# A nanobody on the helical face of an Hpt domain

The surface this nanobody covers belongs to an Hpt domain-containing protein from Chitinibacteraceae. It consists of several helical segments and a connecting loop, where aliphatic side chains lie among glutamates and glutamines. Every structure and every effect on binding described here is computed, not measured.

Target sequence: MGVEQDALRPALLDAELASVERALTEVRMQIGMDLRAELLGAFLPLLQETMQRLPVALAAGEAEQAVRYAHKLKGAALQLGAGQLADGCRQIEAAARGGLLDTAAAALPRVLQLGHGLLSRLKSQ

Starting nanobody: QVQLQESGGGLVQAGGSLRLSCAASGSIDGALLIGWYRQAPGKEREFVAGILRGGTPVYADSVKGRFTISRDNDTVYLQMNSLKPEDTAVYYCAAIFRTGGPGGRLKSYWGQGTQVTVSS

Structure prediction before any mutation:
Amino acid sequence: MGVEQDALRPALLDAELASVERALTEVRMQIGMDLRAELLGAFLPLLQETMQRLPVALAAGEAEQAVRYAHKLKGAALQLGAGQLADGCRQIEAAARGGLLDTAAAALPRVLQLGHGLLSRLKSQ
Amino acid sequence: QVQLQESGGGLVQAGGSLRLSCAASGSIDGALLIGWYRQAPGKEREFVAGILRGGTPVYADSVKGRFTISRDNDTVYLQMNSLKPEDTAVYYCAAIFRTGGPGGRLKSYWGQGTQVTVSS
Repeated sequence: MGVEQDALRPALLDAELASVERALTEVRMQIGMDLRAELLGAFLPLLQETMQRLPVALAAGEAEQAVRYAHKLKGAALQLGAGQLADGCRQIEAAARGGLLDTAAAALPRVLQLGHGLLSRLKSQ
Repeated sequence: QVQLQESGGGLVQAGGSLRLSCAASGSIDGALLIGWYRQAPGKEREFVAGILRGGTPVYADSVKGRFTISRDNDTVYLQMNSLKPEDTAVYYCAAIFRTGGPGGRLKSYWGQGTQVTVSS
């Protein structure tokens, strides 16, 4: 059964990247400074750490740690316009707070797909 | 809703120092930026200095090395050293948030302004 997962991946990532680029442009225009380096310099290390550690926390049943990782990345993603990433983080955060670690784990693949894709595309630029 | 109140402006000789304060009522946690703009007579408002979410300070080129921004809880300070007549302006505190979810608009909150006058 071929599910939509692979068919949506490139379009979803492209749309997410476009949203991030629009948010960075809006910051430049509204604040009056190009803050790309500063904003990505804070975001990318957090994203990389979370992509490495959130799956481990969920697999180990560490609900509080999963909440902390998901919450922190959600906030950072919202500020940069990465709305799909933030929504995935919100789902993991809410499920983990409720002790529903299987539900949290079910939301993880999309977060990893978007997170790794953004890491790859934004580091190369 | 955030309200911002500046203080610390005044008249100072060139080469002198002033420290501006901005007290926030309401939370500024989660602000994309909190900081300072200034507007001289007949000129457009310009960015001076700010603190990004996460704590990173950023400065306009014209004030680097002379101005230092800092934050203690809901109060933001601008230490202004080696003041020049060109620094004469009304200084405004601003807090800038992204609202309406991801890709949402930036919303700015502003203080009433405090006058800084640097005489030669």

Numbering is sequential along each chain, without an antibody numbering scheme. Each round mutates the template, meaning the best design so far.

## The surface around target I31 and E26

Round 1 introduces G30S/I96F, and the predicted verdict is improved binding. In CDR1, serine keeps glycine's backbone hydrogen bond to target Q79. In CDR3, phenylalanine rests on target I31, as isoleucine did. The broader ring may cover this nonpolar side chain more fully, but the partners are unchanged and neither mutation is tested alone. Both enter the template.

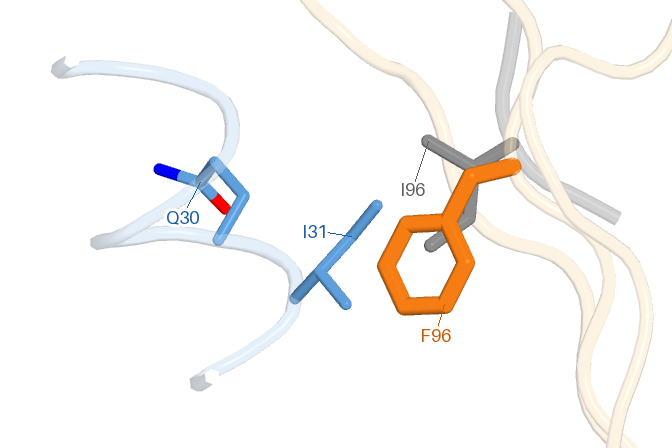
I96F beside target Q30 and I31, with the old side chain gray, the new one orange and target residues blue. Dashes in these pictures mark polar contacts in a single prediction; the text follows the consensus of the predictions, so the two can differ.

Binding-wise, the R105K/L106V variant of round 2 is predicted to be impaired. Both sites lie in CDR3. Lysine, like arginine, only grazes target E26. Valine keeps leucine's backbone hydrogen bond to E26 and its contact with target Q30, but now leans on E26 and loses target V27. A shorter side chain may fit this helix less well. The template stays.

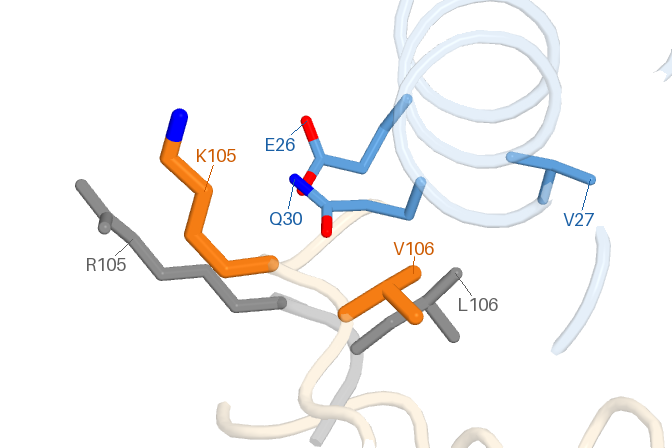
L106V and R105K with target E26, V27 and Q30.

## The flanks of target L39

The L52Y/R105N variant of round 3 is thought to leave the nanobody far less able to bind. In CDR2, tyrosine lies against target E38 and L39 just as leucine did, while N105 remains at the fringe of target E26. The nanobody's R98 even gains a hydrogen bond to the backbone of target A23. The ring may be too bulky, but the contacts do not explain the drop. Neither change is kept.

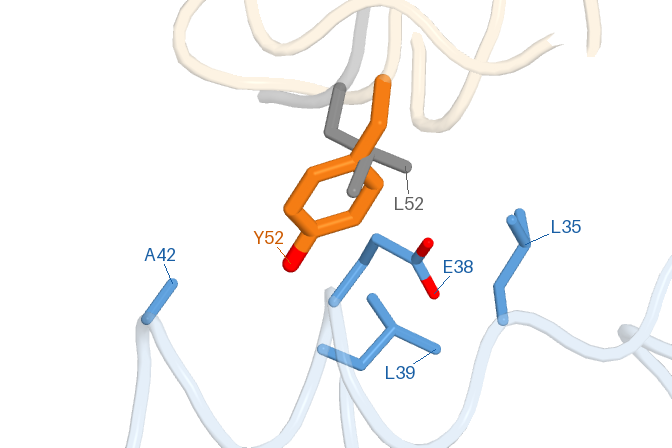
L52Y with target L35, E38, L39 and A42.

In round 4, the computed verdict on L32F/G101T is essentially unchanged binding. In CDR1, phenylalanine keeps leucine's contact with target V27 and trades Q79 for L39. Position 101, in CDR3, has no steady partner before or after. The nanobody's backbone gains a hydrogen bond from L106 to target Q30 and loses the one from S30 to Q79. Gains and losses may cancel, and the template stands.

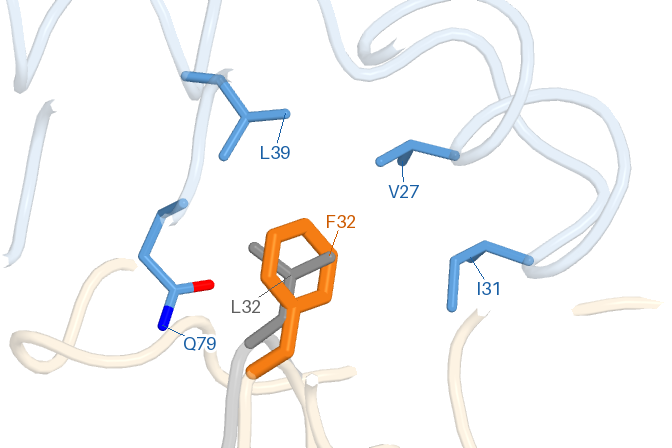
L32F among target V27, I31, L39 and Q79.

## Between target E26 and Q79

Round 5 brings F96L/R98G, and the modelled binding is impaired. Leucine still covers target I31. In the template, R98 of CDR3 forms a salt bridge with target E26, lies along Q79 and hydrogen-bonds to its backbone. Glycine offers only a hydrogen bond from its own backbone to Q79, and the nanobody's P102 also leaves target L78 and G83. Losing the arginine's link between helices is a plausible cost. The variant is dropped.

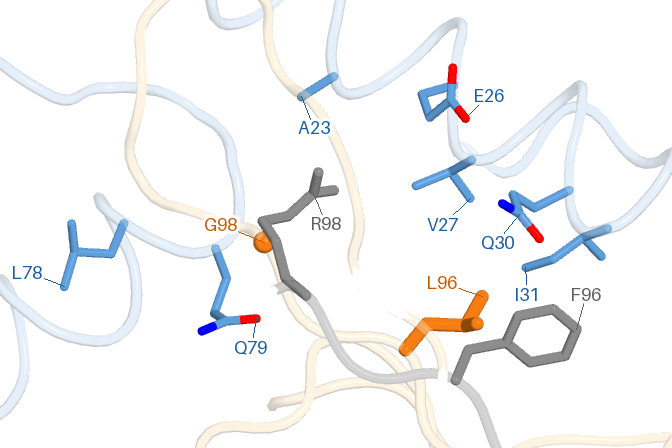
R98G and F96L with target residues including E26, I31 and Q79.

Round 6, V58K/L106Y, is expected to leave the nanobody much less able to bind. In CDR2, lysine keeps valine's contacts with target L35 and E38, reaches M33 and forms a salt bridge with E38. Tyrosine spreads over target E26, V27 and Q30, but the backbone hydrogen bond from position 106 to E26 disappears. The nanobody's F47 and L52 also lose target I31 and L39, respectively. The new charge pair apparently cannot offset these losses, and the template is retained.

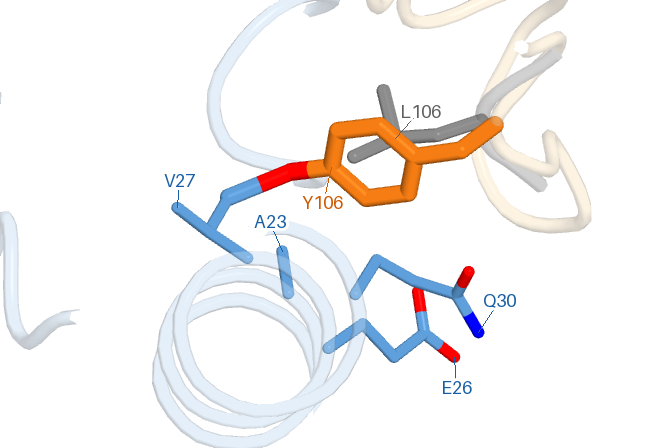
L106Y against target A23, E26, V27 and Q30.

For L32G/L106V in round 7, the predicted verdict is sharply reduced binding. Glycine gives up leucine's packing on target V27 and Q79, offering a backbone hydrogen bond to Q79 instead. Valine again misses V27, and this time loses the hydrogen bond to target E26. Trimming both leucines probably leaves V27 poorly covered. Neither mutation goes forward.

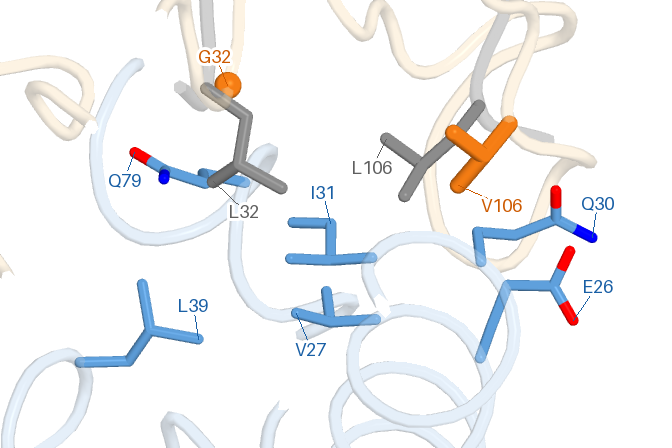
L106V and L32G with target residues including E26, V27 and Q79.

Binding-wise, round 8's L52P/R98Q is computed to be impaired. Proline keeps target E38 but exchanges L39 for L35. Glutamine still lies on target Q79, without arginine's hydrogen bond there and without the charge to pair with E26. The whole nanobody shifts, and its F47 leaves target I31. Either mutation could be responsible, and both are discarded.

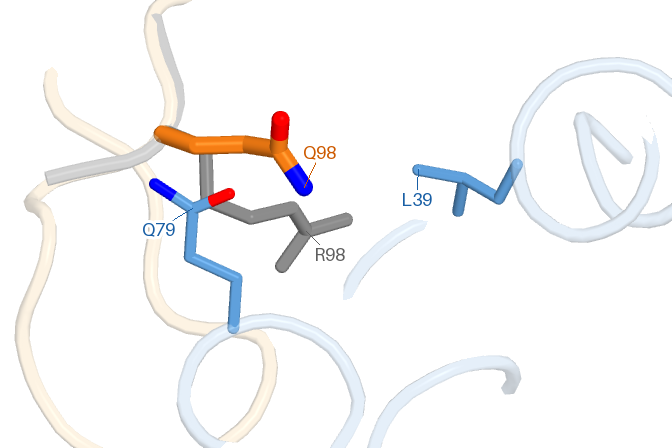
R98Q near target L39 and Q79, with the old binder laid onto the new pose.

The R53L/R98L variant of round 9 is predicted to be far less able to bind. In CDR2, R53 lay against target G75 and Q79, whereas leucine finds no steady partner. L98 touches Q79, but a hydrocarbon side chain can supply neither the hydrogen bond nor the salt bridge to target E26. The nanobody also loses packing on target L35 and L78, suggesting a wider loosening. The template is unaltered.

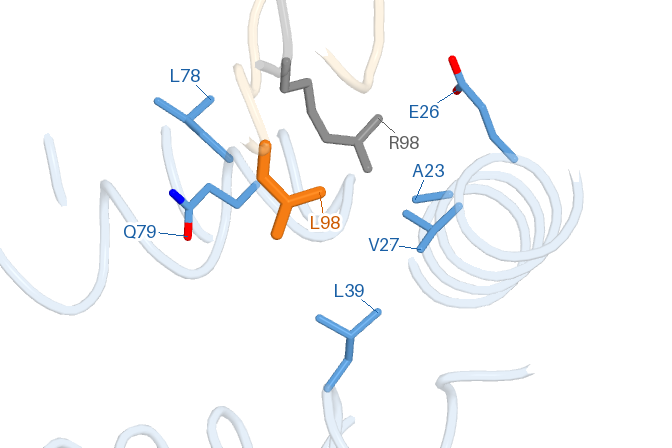
L98 and the arginine it replaces in R98L, among target residues including E26, L78 and Q79.

Round 10 tries R98K/L106F, and the modelled verdict is reduced binding. Lysine preserves the salt bridge with target E26 and the packing on Q79, but not the hydrogen bond to Q79's backbone. Phenylalanine covers target E26, V27 and Q30 yet, like tyrosine, loses the backbone hydrogen bond to E26. Conserving charge and nonpolar character seems insufficient when geometry changes. The pair is set aside.

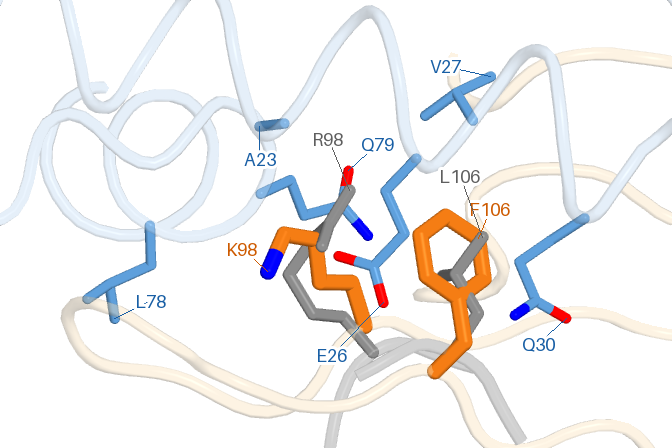
R98K and L106F with target residues including E26, V27, Q30 and Q79.

In round 11, R98L/G103N is expected to be impaired in binding. L98 settles on target L39 and Q79, again without arginine's polar links. In CDR3, G103 skimmed target E26, L78 and G81, while asparagine has no lasting contact. The pose moves, consistent with R98 helping to position the loop, though N103 may contribute. The template carries on.

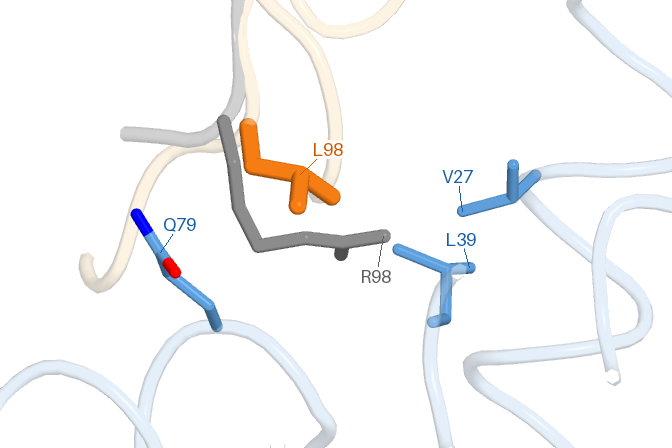
R98L near target V27, L39 and Q79, with the old binder laid onto the new pose.

## Around target Q79 and the opposite helix

Round 12's R53G/P57L is thought to leave the nanobody about as able to bind as before. Glycine surrenders arginine's contacts with target G75 and Q79. Position 57, also in CDR2, stays clear of the target, while neighboring T56 gains a contact with target E38. R53 thus appears dispensable, which points toward R98L as the larger burden in round 9. The template is not replaced.

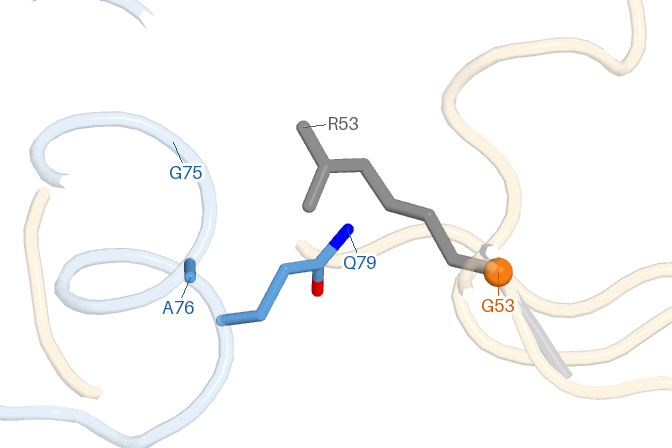
R53G beside target G75, A76 and Q79.

The predicted verdict on R98H/L106N, in round 13, is reduced binding. Histidine touches target A23 and V27 and hydrogen-bonds to E26 and the backbone of Q79. Being largely neutral, it does not reproduce the salt bridge. Asparagine retains only target Q30, losing leucine's V27 contact and backbone hydrogen bond to E26. Both changes plausibly weaken the hold on this helix, and neither is adopted.

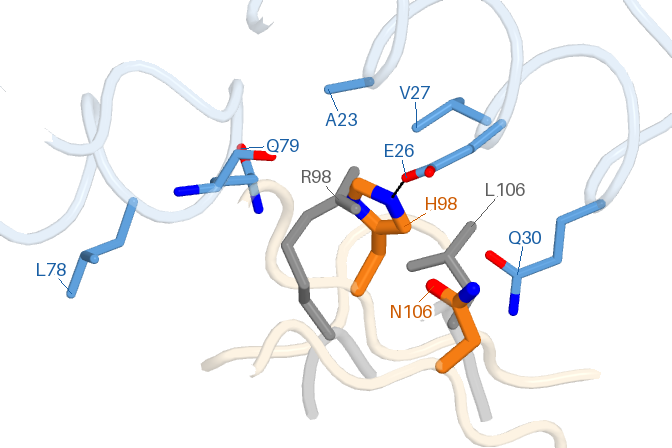
R98H and L106N with target residues including A23, E26, V27 and Q79.

## CDR3 and the rim of the site

Binding-wise, the G100L/G101V variant of round 14 is predicted to be improved. Neither CDR3 glycine had a steady partner. L100 now packs against target L78 and Q79, and V101 brushes L78. The nanobody's R105 gains a salt bridge with target E26, while P102 lets go of target G83. Added nonpolar burial, and perhaps a stiffer loop, could explain the gain. The pair joins the template.

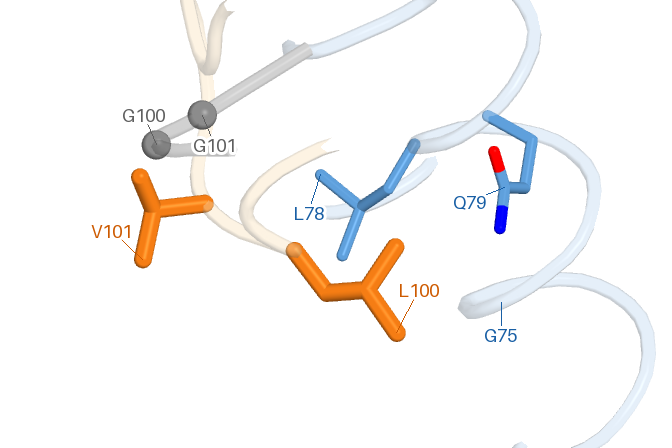
G100L and G101V near target G75, L78 and Q79, with the old binder laid onto the new pose.

Round 15's Y59W/L106K is expected to leave the nanobody much less able to bind. In CDR2, tryptophan only skirts target M33, as tyrosine did. Lysine loses leucine's packing on target E26, V27 and Q30 and its backbone hydrogen bond, remaining only loosely near E26 and Q30. The salt bridge from the nanobody's R105 also breaks. Despite the nearby glutamate, position 106 seems to need a close nonpolar fit more than a positive charge. The template holds.

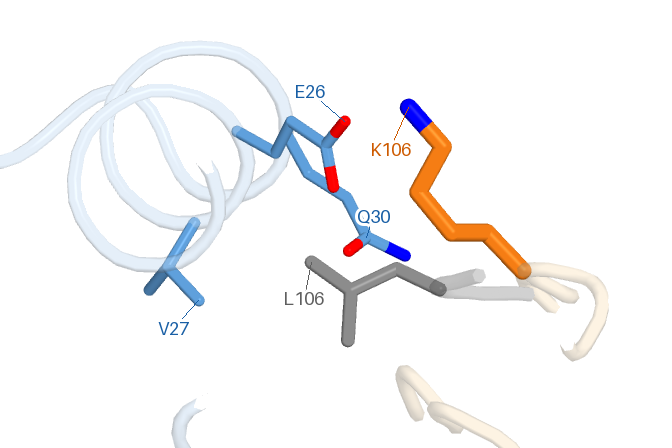
L106K beside target E26, V27 and Q30.

Round 16 makes R53G/K107Y, and the computed verdict is improved binding. Glycine gives up arginine's contact with target Q79, and position 107 in CDR3 has no steady partner as either lysine or tyrosine. The contacts offer no explanation. R53G was part of a neutral pair earlier, but on a different template, so K107Y cannot take sole credit. Both are kept.

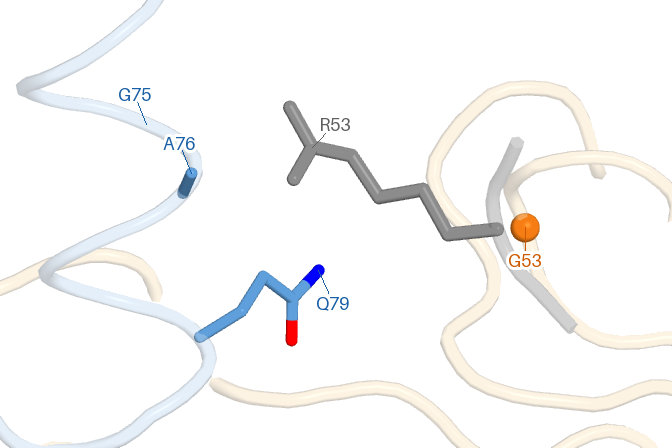
R53G with target G75, A76 and Q79.

## The assembled interface

The best design is that of round 16, carrying G30S/R53G/I96F/G100L/G101V/K107Y. It is predicted to bind far better than the starting nanobody, with a confidently modelled interface.

Final nanobody: QVQLQESGGGLVQAGGSLRLSCAASGSIDSALLIGWYRQAPGKEREFVAGILGGGTPVYADSVKGRFTISRDNDTVYLQMNSLKPEDTAVYYCAAFFRTLVPGGRLYSYWGQGTQVTVSS

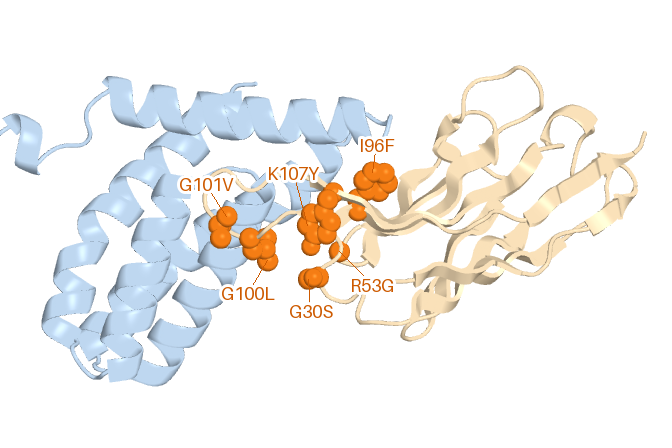
The final complex, with the target pale blue, the binder pale orange and side chains that differ from the start shown as orange spheres.

The predictions favor nonpolar cover for the target's aliphatic residues. The nanobody's L33, Y37, F47 and F96 surround target I31, with Y37 also hydrogen-bonding to its backbone. L52 and V58 cover target L35, E38 and L39, while L100 and P102 cover target L78.

They also favor arginine at nanobody position 98, pairing with target E26 and hydrogen-bonding to the backbones of A23 and Q79. Leucine suits position 106, fitting against target E26, V27 and Q30 while its backbone bonds to E26. S30 adds a backbone link to target Q79, and position 53 appears to need no side chain.

Every variant that replaces R98 or L106 is predicted to bind less well, although each carries a second mutation. The models therefore argue against removing either arginine's charge or its reach at 98, and against shorter, aromatic or polar residues at 106. More tentatively, they discourage tyrosine or proline at 52, and pursuing a new salt bridge at the expense of existing packing.